Scientist: The target is a ferric uptake regulator family protein from Priestia, possibly just one domain: MTQEDYLFYLRKKNYTITSQRKILINYFYNNREKAVSAKKIISNLKKTNKKISFDTIYKNLNLFVNIQILECEKIDGEKHFNLGNPIFKG

The starting binder is a nanobody, numbered sequentially rather than by an antibody scheme: EVQLVESGGGLVQPGGSLRLSCVGSGRDFNNYSPGWYRQAPGQEPEFLARIFFSGGTLYADSVKGRFTISRDLAKSTVYLQMDYLKPEDTAVYYCNARNFRLGLDAWGQGTQVTVSS

A model of the two together, with the target as the first chain:
């Protein structure tokens, strides 16, 4: 899947492609090699967009897990995220 | 359904290495995210490593730098390379395959790893 495929999928699920949602998908697309913690995601996004609400970041991460744009594993009380495949059905 | 068979366990001296293998079969095995766990007697299961669907990896801090998870999609096989083994690594090691879309896990029967002088 390309970055554009993820954005298209988000739209097909009737979600608006907001600036933050686009930024998040781009971040995960460019960081596919290792799962990333919520803390690291927030730290990175804060460097590039100081107006982004932390609450909105958490809401979008949870949304993306719920619709399978992201997969997550919790270790030692912290969630780690990586891109999933939302259009793949068996 | 997915079936998993682990192999490669055994007795090894401290500082030694082992490579565990997990062969998956059944429909859509390559669509599952494979991982490894271990359980010592009287302990809760411990997460070790996972390969997410997109190929990204995650390791528990206790094994980071010593253990490496990898997979061969053509062979439907997942590996755990374990280096610099310590007595505290003694446990039954389990292969796991997770379908994040369906919330399903498949588990192997486990393979014993014993690290002792």
């Amino acid at each position: 899947m390309t970055q554009e495929d993820y954005l298209f999928y988000l739209r097909k699920k009737n979600y608006t492609i907001t600036s933050q949602r686009k930024i998040l998908i781009n971040y995960f697309y460019n960081n596919r090699e290792k799962a990333v913690s919520a803390k690291k995601i927030i730290s990175n996004l804060k460097k590039t967009n100081k107006k982004i609400s932390f609450d909105t970041i958490y809401k979008n991460l949870n949304l993306f897990v719920n619709i399978q744009i992201l997969e997550c594993e919790k270790i030692d009380g912290e969630k780690h995220f990586n891109l999933g495949n939302p259009i793949f059905k068996g | 359904e997915v079936q998993l068979v682990e192999s490669g366990g055994g007795l090894v001296q401290p500082g030694g290495s082992l490579r565990l293998s997990c062969v998956g079969s059944g429909r859509d095995f390559n669509n599952y995210s494979p991982g490894w766990y271990r359980q010592a007697p009287g302990q809760e299961p411990e997460f070790l490593a996972r390969i997410f669907f997109s190929g990204g990896t995650l390791y528990a801090d206790s094994v980071k730098g010593r253990f490496t998870i990898s997979r061969d999609l053509a062979k439907s096989t997942v590996y755990l390379q374990m280096d610099y083994l310590k007595p505290e690594d003694t446990a039954v090691y389990y292969c796991n395959a997770r379908n994040f879309r369906l919330g399903l896990d498949a588990w192997g029967q486990g393979t014993q790893v014993t690290v002792s002088s």

Where do they meet?

Colleague: All structures and binding effects here are computed from models, not measured. The site centers on target strands carrying E71, E73, I75, H80 and N82, flanked by loops around R32 and F88. The binder's CDR2 lies across the strands, while its R50 and R98 form salt bridges with target E73.

Scientist: Take S to E at position 54, in CDR2, where the serine rests against target L83. Is that better, worse or the same?

Colleague: Far worse, by prediction. The model finds no reliable placement for the binder. A charge may be costly to bury beside leucine.

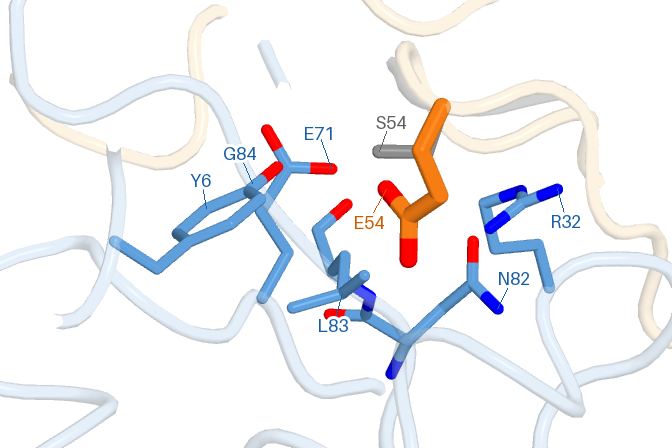
S to E at position 54, overlaid on the earlier pose near target R32, N82 and L83, with the old side chain gray, the new orange and target residues blue. Here and below, any dashes link polar atoms that lie close in one sampled model; the text counts only contacts that most of the models share.

Scientist: Next is F to P at position 52, whose CDR2 ring lies against target A35, E71, C72, E73 and N82. Does binding improve?

Colleague: No, predicted binding declines sharply, and no convincing pose emerges. Proline removes the aromatic surface and probably distorts the loop.

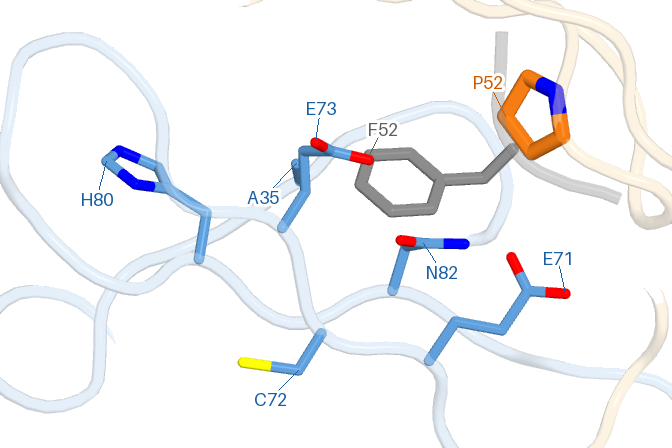
F to P at position 52, near target A35, E71 and N82.

Scientist: One design combines S to P at position 54, L to I at position 58 and R to Y at position 98. The serine touches target L83, the leucine meets A35, E73, I75 and H80, and the CDR3 arginine pairs with E73. Would this hurt?

Colleague: Yes, it's predicted to hurt. P54 touches target R32, N82 and L83, but I58 loses A35 and Y98 makes no lasting contact. Binder Y37 also loses its hydrogen bond to target E73. Weaker pairing with that acid is a plausible cause, though the edits can't be separated.

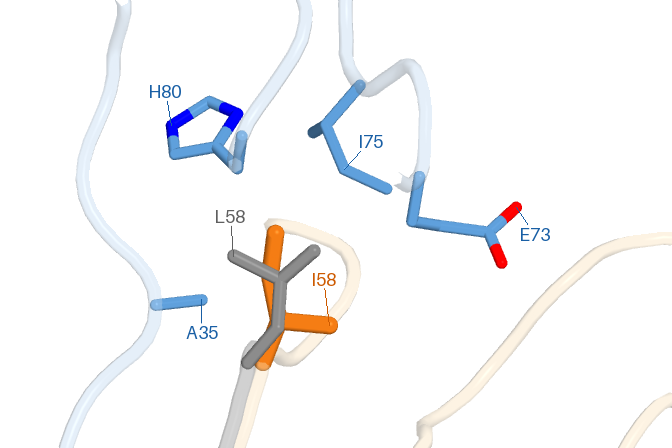
L to I at position 58, near target A35, E73, I75 and H80.

Scientist: Is F to I at position 52, replacing that ring on the target's strands, an upgrade?

Colleague: No, more of a predicted sidegrade, so phenylalanine stays. I52 touches target K34 and N82, and binder F53 loses its backbone hydrogen bond to target E71. Binder S54 gains one to the backbone of target R32, which may partly compensate.

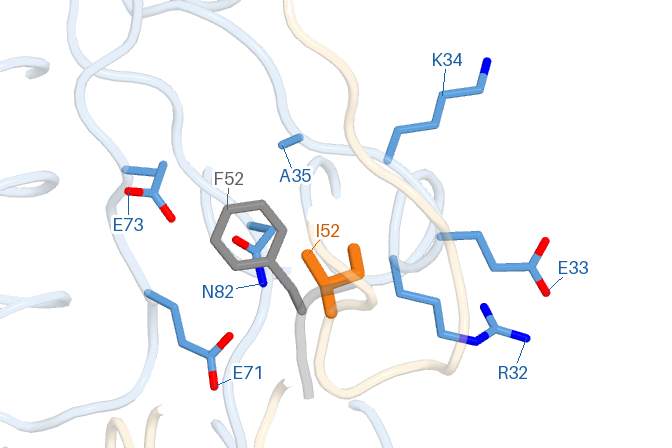
F to I at position 52, near target K34, E71 and N82.

Scientist: In CDR3, R101 hydrogen-bonds to the backbone of target P86. Does R to N at position 101 weaken or strengthen the association?

Colleague: It strengthens it in the model, and becomes the running best. N101 nestles against target Q68, bonding to it through the backbone, and hydrogen-bonds to the backbones of N85 and F88. A short amide, able to both donate and accept, seems to suit this loop.

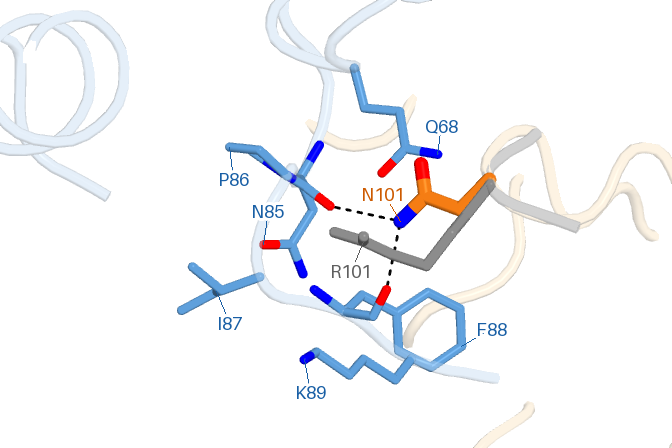
R to N at position 101, near target Q68, N85, P86 and F88.

Scientist: In CDR1, S33 hydrogen-bonds to target E71. True or false: S to H at position 33 binds less tightly than the running best.

Colleague: True, it's predicted to bind much less tightly. H33 keeps a bond to E71, but binder D28 and Y32 lose target F88, and binder G56 loses its bond to target N82. The rigid ring may nudge the loops out of position.

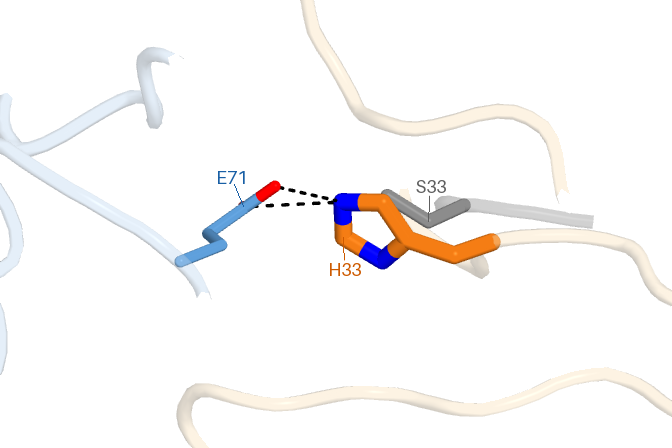
H replacing S at position 33, beside target E71.

Scientist: How does F to W at position 52 compare? The phenylalanine now covers target A35, E71, E73 and N82.

Colleague: It's predicted to be far worse. W52 additionally reaches target C72, H80 and F81, but binder F53 and G56 lose their backbone bonds to target E71 and N82. The larger ring probably props CDR2 away from the strands.

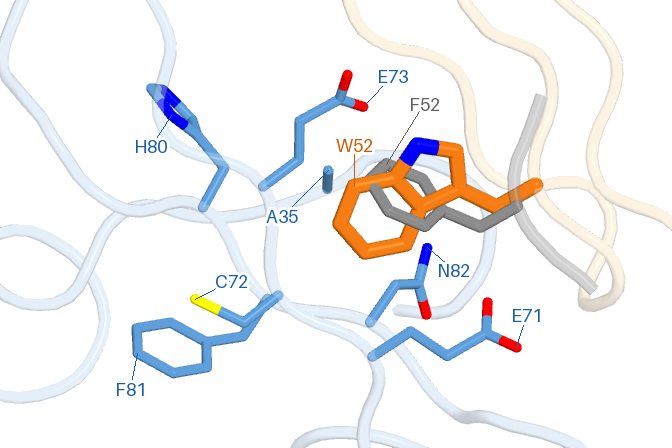
F to W at position 52, near target E71, H80, F81 and N82.

Scientist: In the running best, S54 touches target R32 and L83 and hydrogen-bonds to N82. Does S to G at position 54 improve binding?

Colleague: Yes, predicted binding improves, and the edit is carried forward. G54 makes a backbone-to-backbone hydrogen bond with target L83. Glycine's flexibility may let the loop settle into that geometry.

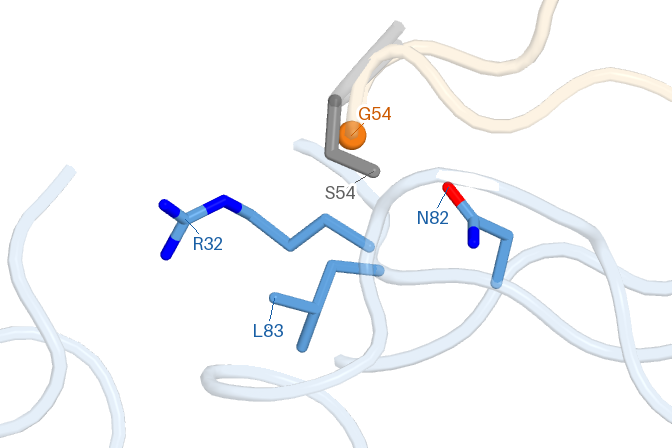
S to G at position 54, near target R32, N82 and L83.

Scientist: Its neighbor G55 only grazes target R32, E33 and N82. Would G to Y at position 55 hurt?

Colleague: Yes, it's predicted to hurt badly. Tyrosine just brushes the same residues, so the contacts don't explain it. Perhaps the turn needs a backbone shape that favors glycine.

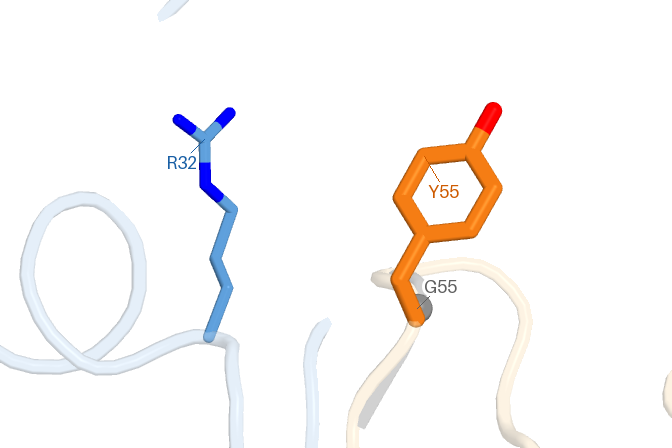
G to Y at position 55, beside target R32.

Scientist: Is F to L at position 52, where the ring spans target A35, E71, E73 and N82, an upgrade?

Colleague: No, a large predicted downgrade. L52 touches target K34, A35 and N82 but leaves both glutamates, and binder S33 and F53 lose their bonds to E71. Isoleucine also left those glutamates and held level in an earlier background, so losing the ring can't be the whole explanation.

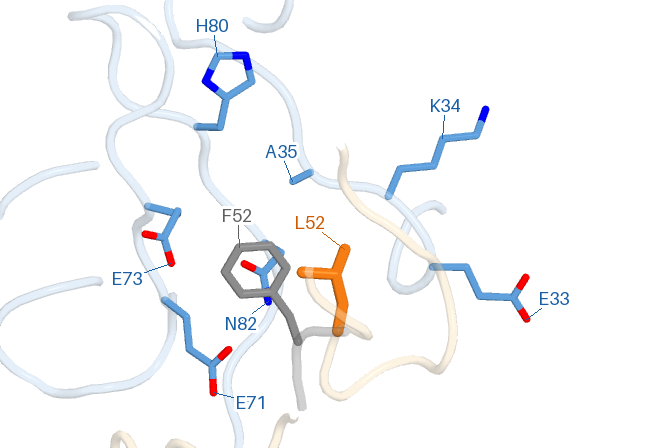
F to L at position 52, near target K34, A35, E71 and N82.

Scientist: N101 bonds to target Q68 and the backbones of N85 and F88. Does N to E at position 101 weaken or strengthen the association?

Colleague: It weakens it greatly in the model. E101 still touches Q68, but those hydrogen bonds vanish, and binder L102 loses target K89. The likely reason is that a carboxylate cannot donate to backbone carbonyls, as asparagine and arginine can.

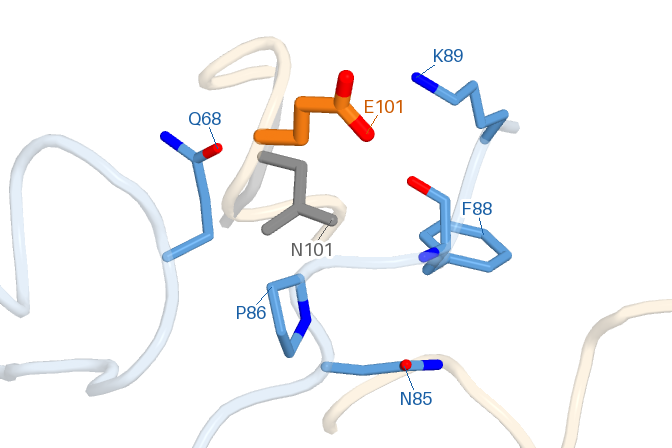
N to E at position 101, near target Q68, N85 and F88.

Scientist: F53 lies against target G84 and N85, and its backbone bonds to E71. True or false: F to W at position 53 binds less tightly.

Colleague: False; predicted binding is roughly equal, and phenylalanine stays. W53 makes the same contacts, suggesting room for a larger ring but little to gain from it.

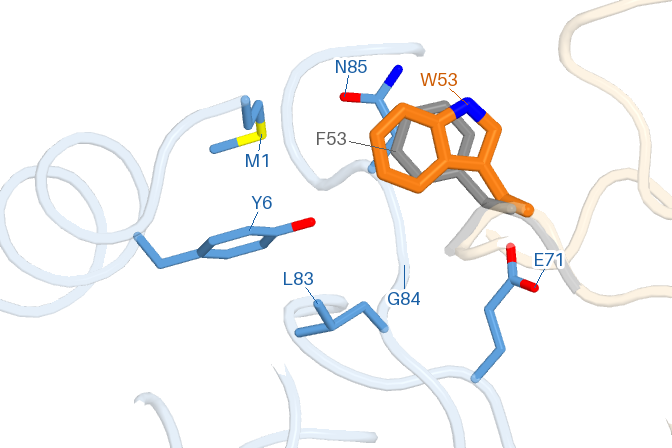
F to W at position 53, near target E71, G84 and N85.

Scientist: G54 has that backbone bond with target L83. Is G to R at position 54 better, worse or the same?

Colleague: Far worse, by prediction. R54 touches L83 and bonds to the backbone of target M1, but sits close to target R32. Repulsion between the arginines probably outweighs those contacts. Both charges have now fared poorly here.

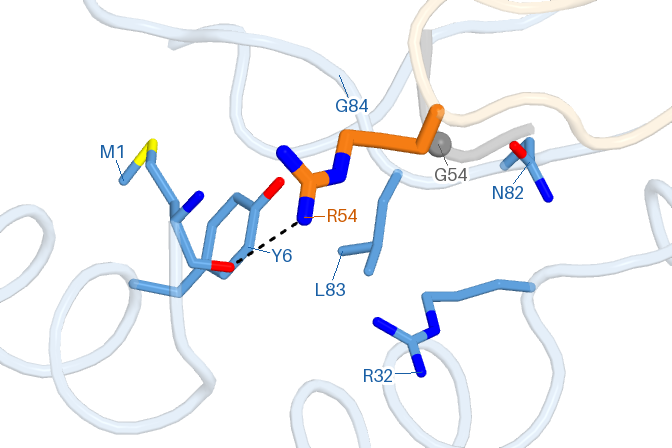
G to R at position 54, near target M1, R32 and L83.

Scientist: Now take Y to W at position 32, F to G at position 100 and L to N at position 102. The old residues touch target F88, E71 and K89, respectively. Does binding improve?

Colleague: No, predicted binding declines. W32 keeps F88 and N102 bonds to target Q68, but G100 hardly reaches the target. Binder N101 trades its bonds to target N85 and F88 for one to the backbone of V65. CDR3 may have shifted, though no single edit can be blamed.

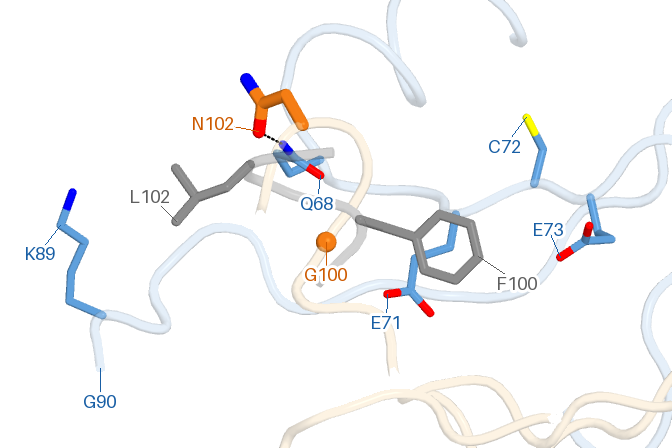
F to G at position 100 and L to N at position 102, near target Q68, E71 and K89.

Scientist: Another design has F to L at position 53, G to L at position 56 and F to P at position 100. F53 meets target E71, G84 and N85, G56 makes backbone bonds to R32 and N82, and F100 touches E71. Would this hurt?

Colleague: Yes, it's expected to hurt. L53 keeps its E71 bond and touches target F88, L56 lies against E33, K34, A35 and N82, and P100 meets Q68. The bonds from position 56 disappear, as does binder S33's bond to E71. Together, the edits seem to trade hydrogen bonds for less useful packing.

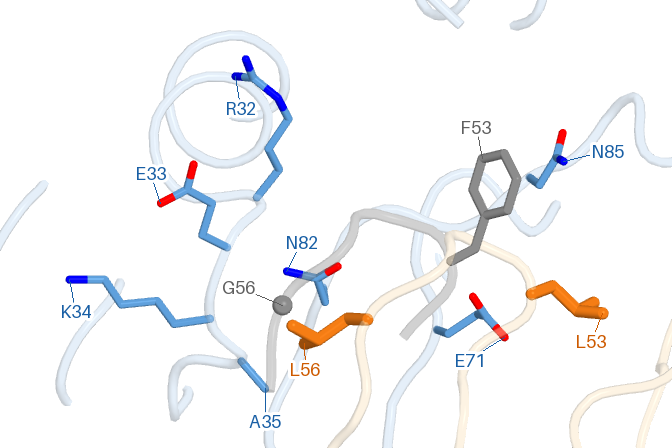
G to L at position 56 and F to L at position 53, near target E33, K34, E71 and N82.

Scientist: Is S to L at position 33, replacing the hydroxyl that bonds to target E71, an upgrade?

Colleague: No, a steep predicted downgrade, with no trustworthy pose. Leucine presumably crowds the carboxylate while offering it no polar partner.

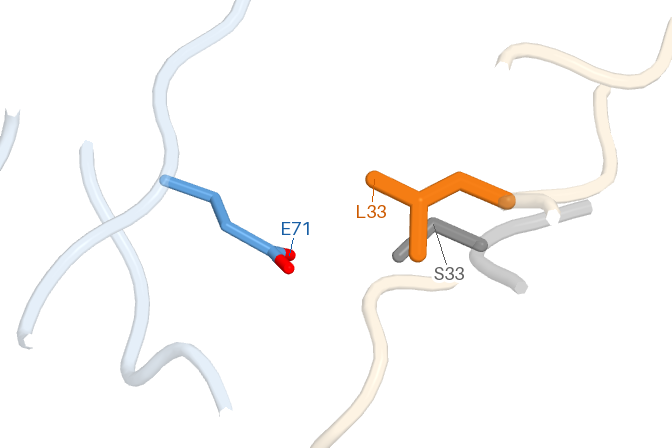
S to L at position 33, beside target E71.

Scientist: Consider F to I at position 52, G to A at position 55 and F to I at position 100. F52 covers the target's strands, G55 skims R32, E33 and N82, and F100 touches E71. Does this weaken or strengthen the association?

Colleague: It weakens it greatly in the model, leaving the pose uncertain. I52 alone was neutral earlier, which casts suspicion on the other edits or the combination, but the background has changed too.

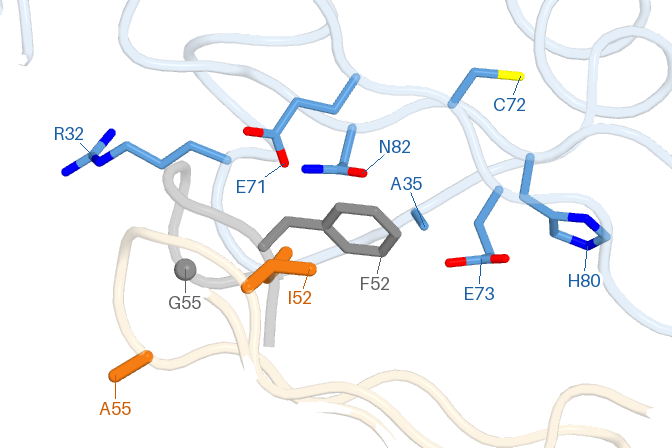
F to I at position 52 and G to A at position 55, near target R32, A35, E71 and N82.

Scientist: G56 bonds through its backbone to target R32 and N82. True or false: G to D at position 56 binds less tightly.

Colleague: True, much less tightly by prediction, and no dependable pose is found. A side chain may disrupt this close backbone approach, and an acid could also be repelled by target E33.

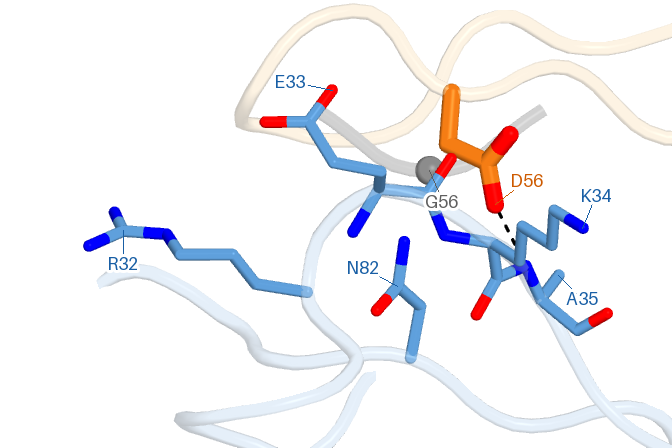
G to D at position 56, near target R32, E33 and N82.

Scientist: Take S to R at position 33, G to Y at position 54 and R to K at position 98. The old residues bond to target E71, the L83 backbone and E73, respectively. Better, worse or the same?

Colleague: Far better, by prediction, and it becomes the running best. R33 forms a salt bridge with E71, and K98 preserves the one with E73. Y54 lies against target R32, L83 and N85, hydrogen-bonding to Y6 and the backbone of M1. Target F88 now meets binder N30 and F53 in place of D28, N31 and Y32. Flexible arginine may suit E71 where histidine and leucine didn't, and tyrosine may fill its space without a charge penalty, but no edit's share is isolated.

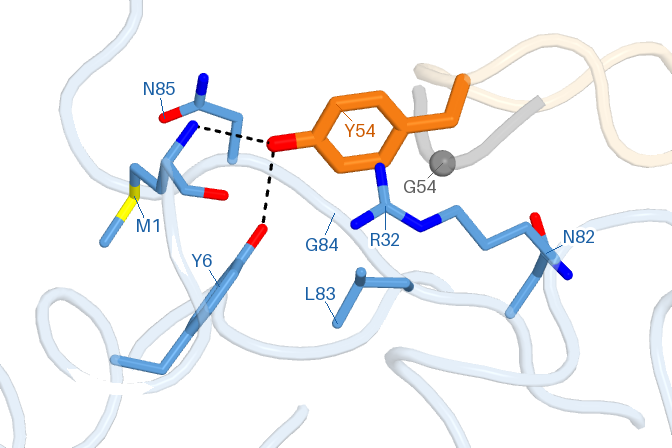
G to Y at position 54, near target M1, Y6, R32, L83 and N85.

Scientist: Which design is best overall?

Colleague: That last one, with a confidently modelled interface and far better predicted binding than the start. It carries R33, Y54, K98 and N101: EVQLVESGGGLVQPGGSLRLSCVGSGRDFNNYRPGWYRQAPGQEPEFLARIFFYGGTLYADSVKGRFTISRDLAKSTVYLQMDYLKPEDTAVYYCNAKNFNLGLDAWGQGTQVTVSS

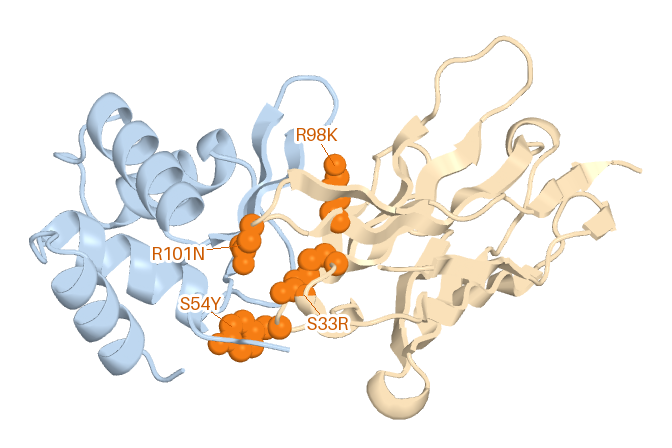
The final complex, with the target pale blue, the binder pale orange and side chains differing from the start as orange spheres.

Scientist: So what does this target want from a binder?

Colleague: The predictions favor positive partners for its acidic strand: binder R33 for target E71, and R50 and K98 for E73. They favor phenylalanine at binder position 52, where only isoleucine held level, and either phenylalanine or tryptophan at 53. Binder F47 and L58 cover target I75, while T57 pairs with the backbones of target E33 and A35.

Binder position 54 does best uncharged, with glycine helping alone and tyrosine belonging to the best combination. Position 101 favors a short amide beside target Q68.

The predictions argue against charges at binder position 54, an acid at 101, histidine or leucine at 33, and proline, leucine or tryptophan at 52. They also favor keeping the glycines at 55 and 56, and avoiding extra packing that costs CDR2 its backbone hydrogen bonds.